Mutational analysis of a nanobody against a molybdenum-binding protein domain

The chemical problem at this site was one of mixed character. On the helix-turn-helix (HTH) domain of a Desulfovibrionaceae molybdenum-binding protein, nonpolar helical patches lay among acidic and basic side chains, so a binder had to cover hydrocarbon without stranding nearby charges. All structures and binding outcomes below came from computational prediction, and none was tested experimentally.

Target sequence: MKQERFKLRLKLWIDADGENAFGPGSAALLKGVEETGSLAGAARALGMSYRAAWGRVRKIEARLGEAVLRKRGGNKAGYELTARGHAMLVAYEALFEEMDTLAQARFQELFASPESAGRVRDE

Starting nanobody: QVQLVESGGGLVQAGDSLRLSCAASGRIFTLYRFGWFRQAPGKERERVASISYRSGRTDYADSVKGRFTISRDNAKRTLYLQMNTLKPEDTAVYYCAAADFSNDDYWGQGTQVTVSS

The two are predicted to dock like this:
């Protein structure tokens, strides 16, 4: 694989009252719960302790003032996203995708690279 | 880190169809946007198609629009490229790629597609 010398990385997070409320780590954790059906499964997939994963959830919920996880209904063990948690995740995905697309295009323009292959890969 | 393995390449004739697969292992599959890229001998690597995290929003290079379809199966942790009406100029090594919210890029090793006239 050809390796670019310079690469734009974007980190995007949302503050609430000056404190980090939702960002890449939060999004990854909620995606993990959505995919695995449990916070423990999400934590394992992300290389986090279960305690650390819960700490992050509690910070998100404290900053939002609303729950983002709930226990799964019926006979199932584990957790699922609340409607609020799901809405936050979907909105974050859309925002990040739109901003990353713009940032990558602007990076190529301002830093003028003859090997524009990186732009195509970095959409 | 996610590992990506392409499969489904081969030798076909012009007009044929071929379906490429990309199996993802490791981290959470739904964390990633995915794309297919290709590189023909002596040419620069080019983007063929891309697909978003959840919505399945897709985008295609003009040269393949209408002929190729990207899709993802989150349950099987697999990315696909359906290639219809293949042409000799589609001959290339095809790579799948993934990007997360930190814009870390992950690439497969590639699978050869050869389209004879």
């Amino acid at each position: 694989m050809k390796q670019e010398r310079f690469k734009l990385r974007l980190k995007l997070w949302i503050d609430a009252d000056g404190e980090n409320a939702f960002g890449p780590g939060s999004a990854a954790l909620l995606k993990g719960v959505e995919e695995t059906g449990s916070l423990a499964g999400a934590a394992r997939a992300l290389g986090m302790s279960y305690r650390a994963a819960w700490g992050r959830v509690r910070k998100i919920e404290a900053r939002l003032g609303e729950a983002v996880l709930r226990k799964r209904g019926g006979n199932k063990a584990g957790y699922e996203l609340t409607a609020r948690g799901h809405a936050m995740l979907v909105a974050y995905e859309a925002l990040f995708e739109e901003m990353d697309t713009l940032a990558q295009a602007r990076f190529q323009e301002l830093f003028a690279s003859p090997e524009s292959a990186g732009r195509v890969r970095d959409e | 880190q996610v590992q990506l393995v392409e499969s489904g390449g081969g030798l076909v004739q012009a007009g044929d169809s071929l379906r490429l697969s990309c199996a993802a292992s490791g981290r959470i599959f739904t964390l990633y946007r995915f794309g297919w890229f290709r590189q023909a001998p002596g040419k620069e690597r080019e983007r063929v198609a891309s697909i978003s995290y959840r919505s399945g929003r897709t985008d295609y290079a003009d040269s393949v629009k209408g002929r190729f379809t990207i899709s993802r199966d989150n349950a099987k942790r697999t990315l696909y490229l359906q290639m219809n009406t293949l042409k000799p100029e589609d001959t290339a090594v095809y790579y799948c790629a993934a990007a997360d919210f930190s814009n870390d890029d992950y690439w497969g090793q590639g699978t050869q597609v050869t389209v004879s006239s």

Both chains were numbered sequentially, without an antibody numbering scheme. Residues belong to the nanobody unless marked as the target's. Each mutant was built on and compared with the working design, the best one up to that point, which was initially the starting nanobody.

1. The mutant I28T, F101I, S102H, D105N was expected to be a far weaker binder, and could not be placed reliably on the target. Previously, I28 in CDR1 had rested against target K31, G32, E35, A45 and L46. In CDR3, F101 had filled a patch including target P24, Y92 and F96, and D105 had paired with target K7. Shrinking two hydrophobic residues while removing a charge plausibly cost too much.

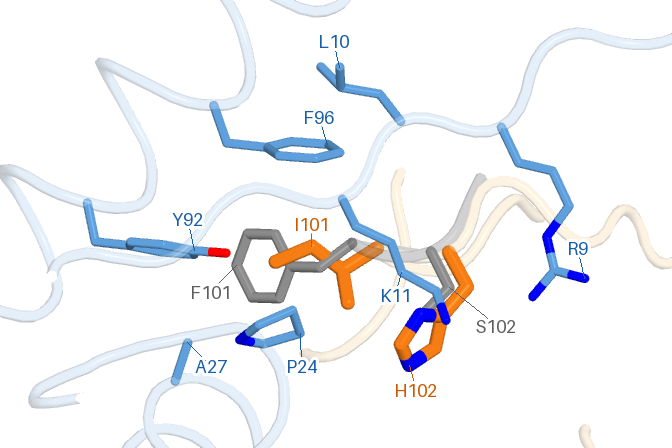
F101I and S102H near target R9, P24, Y92 and F96, with old side chains gray, new ones orange and target residues blue. In every panel, a dashed line is a polar contact in that particular model; a bond that most other predictions lack is treated as absent in the text.

2. L31R, N103G, D104N and D105G together ranked far worse, again with no dependable binding mode. L31 had touched target A28, and N103 had hydrogen-bonded to target D100. The two CDR3 aspartates had formed salt bridges with target R9 and K7, so neutralizing both probably left that basic stretch without partners.

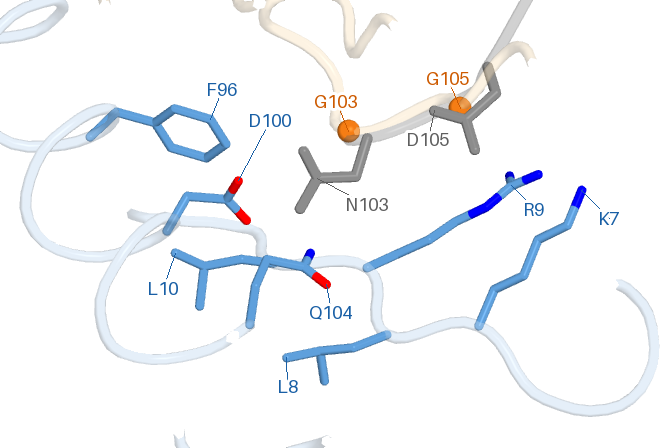
N103G and D105G beside target K7, R9, F96 and D100.

3. Combining R27F, F101Y and N103G gave a poorer predicted binder. Y101 kept most of the phenylalanine's contacts and added a hydrogen bond to target E93, but G103 gave up the bond to target D100. F27, like the arginine before it, only grazed the target, so the new ring apparently offered little compensation.

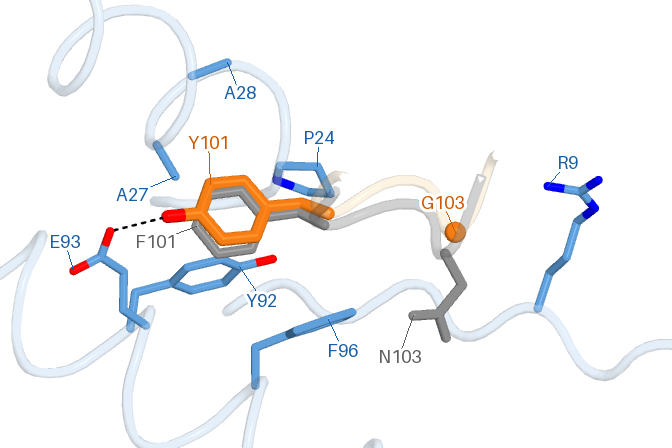
F101Y and N103G with target R9, P24, Y92, E93 and F96.

4. The mutant R27F, R54Y, S55G scored far below the working design, and its position on the target was uncertain. R54 in CDR2 had lain close to the like charge of target K31 but had formed salt bridges with target E34 and E93. Losing these may have mattered in this background, since R27 and S55 had made little or no contact.

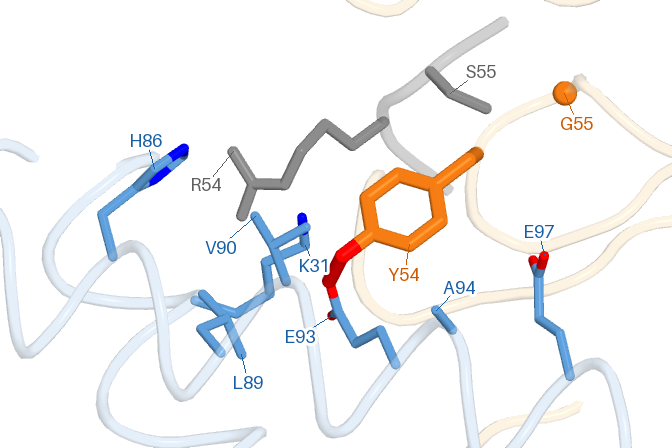
R54Y and S55G near target K31, H86, V90 and E93.

5. F29S, Y32R, F101Y and N103G were together expected to enhance affinity, and this mutant became the working design. The nanobody shifted, and I28 left target G32, A45 and L46. S29 hydrogen-bonded to the backbone of target A28, replacing the F29 backbone bond to target E35. R32 lay against target F96 and paired with target D100, whereas Y32 had made no lasting contact. Y101 again bonded to target E93. Because both CDR3 mutations had appeared in mutant 3, the CDR1 pair was the likelier source of the gain, although the absence of R27F also distinguished the two mutants.

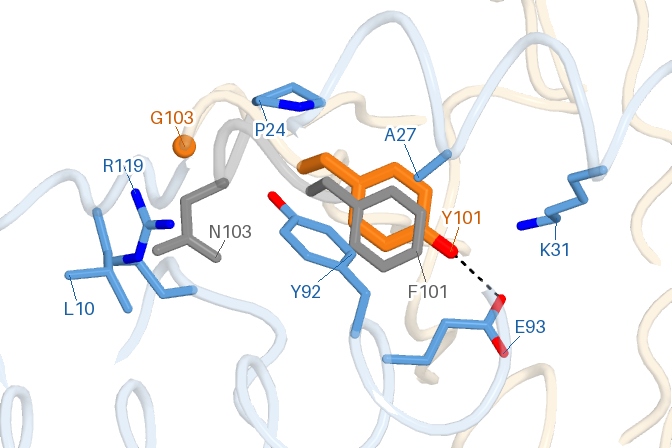
F101Y and N103G among target L10, P24, A27, Y92 and E93.

6. R27F with R33K ranked far worse. In a shifted arrangement, F27 traded the arginine's hydrogen bond to the backbone of target L46 for contact with target G32, E35, A45 and L46. K33 gained a salt bridge to target D100, while S29 lost its bond to target A28. These largely favorable-looking changes did not explain the size of the drop.

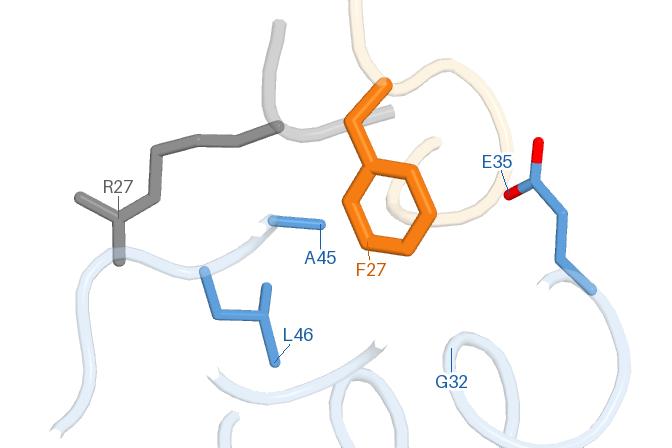
R27F beside target G32, E35, A45 and L46.

7. The set S55A, A98G, D100Q, Y101E was expected to reduce affinity greatly. The first three positions had little or no target contact before or after. E101 hydrogen-bonded to target Y92 and the backbone of target L12 but left target A27 and E93, and S52 lost its bond to target E97. Placing a carboxylate in a largely nonpolar patch probably carried a desolvation cost.

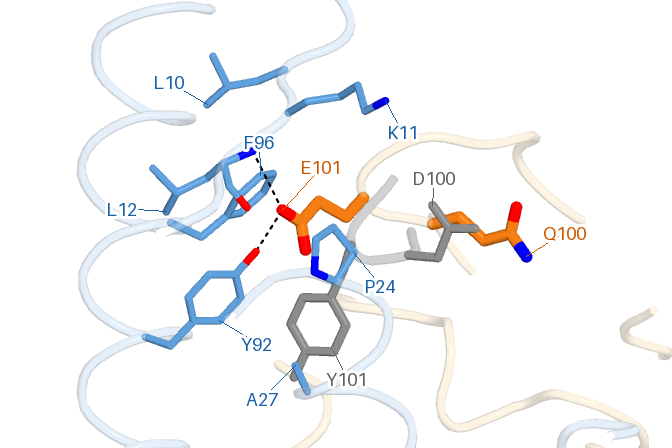
Y101E and D100Q near target L12, P24, Y92 and F96.

8. L31I with R57I was a much poorer predicted binder. Position 31 kept its backbone hydrogen bond to target K31. In CDR2, however, I57 made no persistent contact where R57 had paired with target E97, and S52 also lost its bond to that glutamate. R32 gained a salt bridge there, which apparently did not compensate.

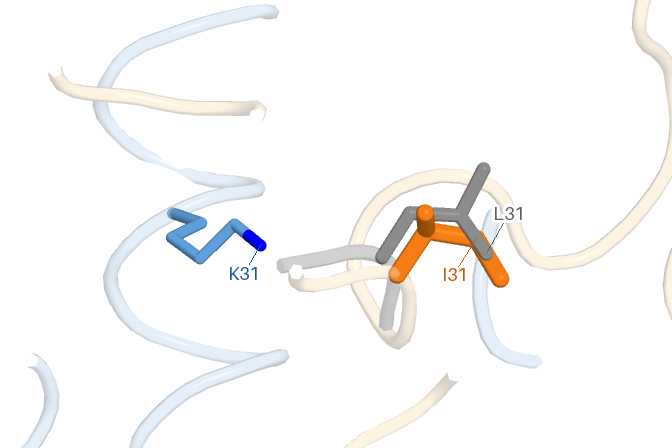
L31I beside target K31.

9. The mutant T30R, S50G, Y53A scored far below the working design and yielded no trustworthy complex. Y53 had lain against target K31 and hydrogen-bonded to target E35, neither of which an alanine side chain could reproduce. T30 and S50 had been marginal or out of contact, but their mutations may also have disturbed the loops.

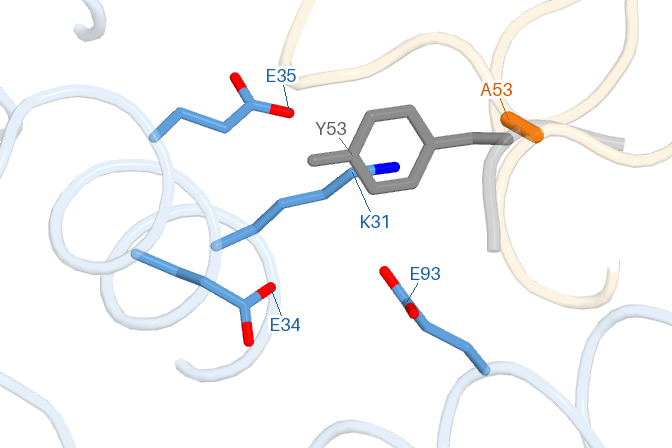
Y53A near target K31, E34, E35 and E93.

10. R33F and G103Y together were expected to give a weaker binder. Neither residue at position 33 engaged the target steadily. Y103 reached target R9, L10, F96 and D100, far more than glycine had, but the nanobody moved and Y101 lost contact with target A27 and E93. The added bulk may have displaced its neighbor.

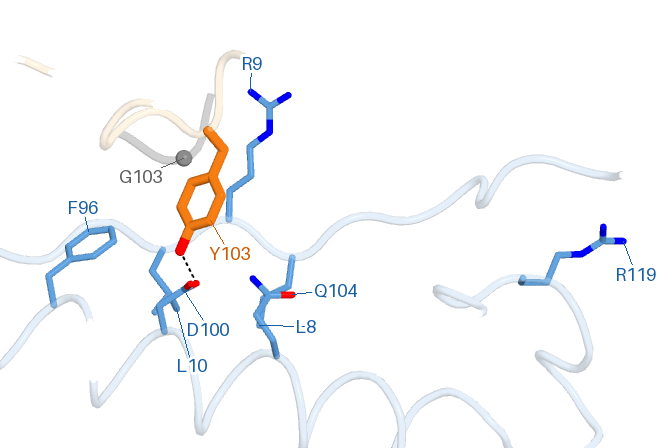
G103Y among target R9, L10, F96 and D100.

11. R27W, Y53N and S102G in combination ranked far worse, with no well-defined placement. The mutations removed the arginine that had bonded to the backbone of target L46 and the ring that had lain against target K31, while S102 had only brushed the target. As in mutant 9, losing Y53 was a plausible but unisolated cause.

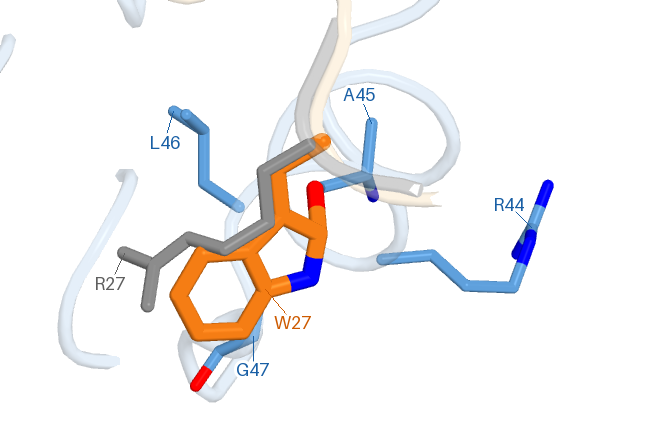
R27W next to target R44, A45, L46 and G47.

12. R54Y with S55G scored above the working design and was carried forward. R54 had paired with target E34 and E93. After a shift of the nanobody, Y54 spread across target K31, E34, H86, L89, V90 and E93, hydrogen-bonding to E34 and, through its backbone, to E93. G55 made only faint contact. R32 gained a salt bridge to target E97 as R57 lost one, and Y101 lost its bond to target E93. Tyrosine appeared to suit this nonpolar patch with a charged rim. The same pair had fared badly in mutant 4, alongside R27F and before the mutations of mutant 5, so its value seemed to depend on context.

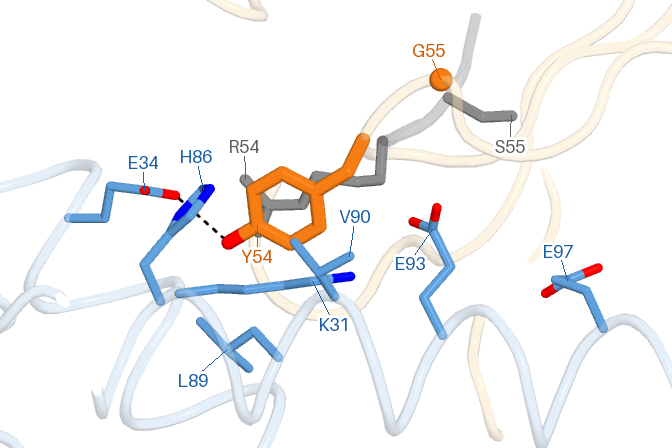
R54Y and S55G with target K31, E34, H86, L89, V90 and E93.

13. The mutant R33K, G56A, Y101D, D104N was expected to be a far weaker binder. K33 preserved the salt bridge that R33 had by then formed with target E97, and position 56 stayed peripheral. D101 largely abandoned the tyrosine's patch at target P24, A27, Y92 and F96, and N104 could not maintain the salt bridge to target R9. R32 also exchanged target E97 and D100 for E93. The losses in CDR3 were the most evident explanation.

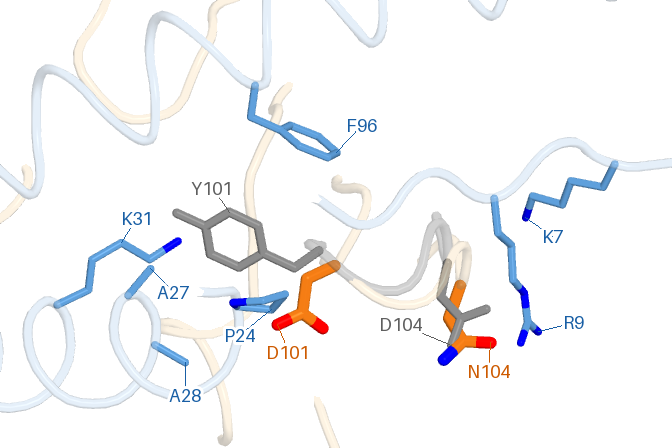
Y101D and D104N near target R9, P24, A27 and F96.

14. L31F, Y54W, Y101G and G103M together ranked far worse, and the complex could not be modelled with confidence. Glycine removed the ring at position 101, while tryptophan lacked the hydroxyl with which Y54 could bond to target E34. L31 and G103 had made backbone bonds to target K31 and K7, which larger side chains may have disturbed.

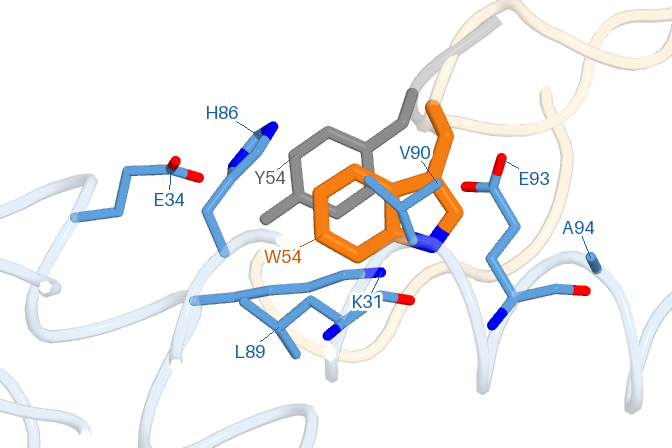
Y54W laid onto the earlier design's pose, with target K31, E34, H86, L89 and V90.

15. L31K, Y54W, G56V and D104S were jointly expected to reduce affinity sharply, and no reliable arrangement emerged. Y54 was again replaced, and serine removed the charge that had paired with target R9. The new lysine sat where the backbone had bonded to target K31, possibly bringing like charges together, while valine added bulk near target E93. No single mutation could be blamed.

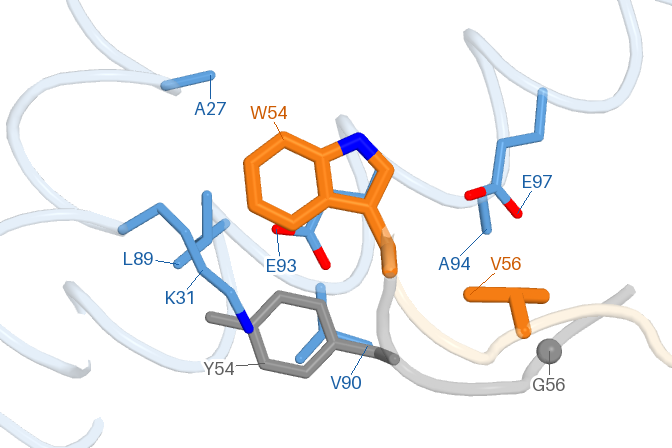
Y54W and G56V near target K31, L89, V90 and E93.

16. The mutant R27F, R57I, S102N was a better predicted binder and became the working design. R27 had bonded to the backbone of target A45 and touched target L46, whereas F27 covered target G32, E35, T36, A45 and L46. I57 kept the arginine's contact with target E97 and added target A94. N102 retained the backbone bond to target R9 and added a hydrogen bond to target K11. I28 and S29 gained bonds to the target helix, although S29 left target A28 and Y53 lost its bond to target E35. Unlike in mutant 8, R57 no longer had a salt bridge to lose, which may have made isoleucine acceptable. R27F had appeared only in poorer mutants before, and its own contribution remained unresolved.

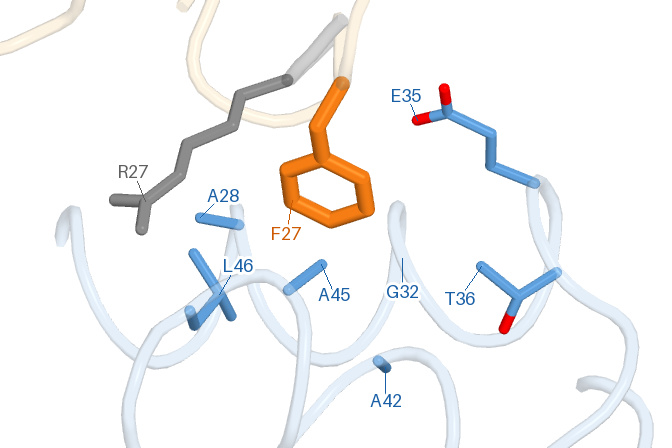
R27F among target G32, E35, T36, A45 and L46.

Mutant 16 was the best design overall, ranking far better than the starting nanobody with a confidently predicted interface. It carried R27F, F29S, Y32R, R54Y, S55G, R57I, F101Y, S102N and N103G.

Final nanobody: QVQLVESGGGLVQAGDSLRLSCAASGFISTLRRFGWFRQAPGKERERVASISYYGGITDYADSVKGRFTISRDNAKRTLYLQMNTLKPEDTAVYYCAAADYNGDDYWGQGTQVTVSS

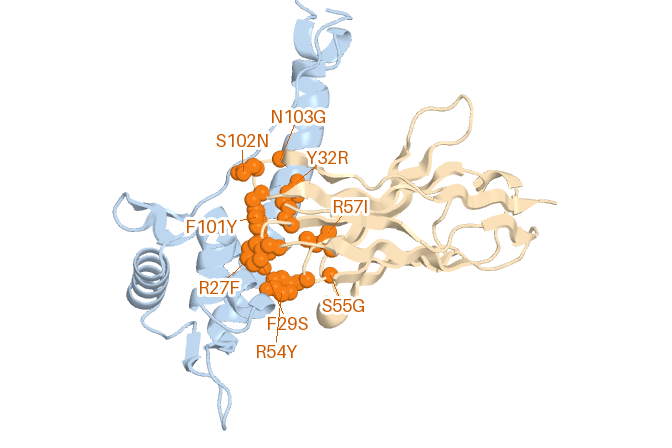
The whole final complex, with the target pale blue, the nanobody pale orange and side chains that differ from the start as orange spheres.

For this target, the predictions favored aromatic side chains on nonpolar patches, with polar partners around them. These were Y101 against target P24, A27, Y92 and F96, Y54 against target H86, L89 and V90, Y53 along target K31 and, in the final background, F27 beside target A45 and L46. A small polar residue at position 29 hydrogen-bonded to the helix bearing target K31 and E35. Complementary charges completed the interface: R32 and R33 faced target E97, R32 also reached target D100, framework R77 met target E35, and D104 and D105 paired with target R9 and K7.

The predictions disfavored mutants with acidic or nonaromatic residues at position 101, small residues at 53, tryptophan at 54, bulk at 103, replacements for L31 or R33, or a neutral residue at 104 or 105. Because every mutant combined several mutations, these preferences were inferences, and those at positions 27, 54 and 57 appeared to depend on the rest of the interface.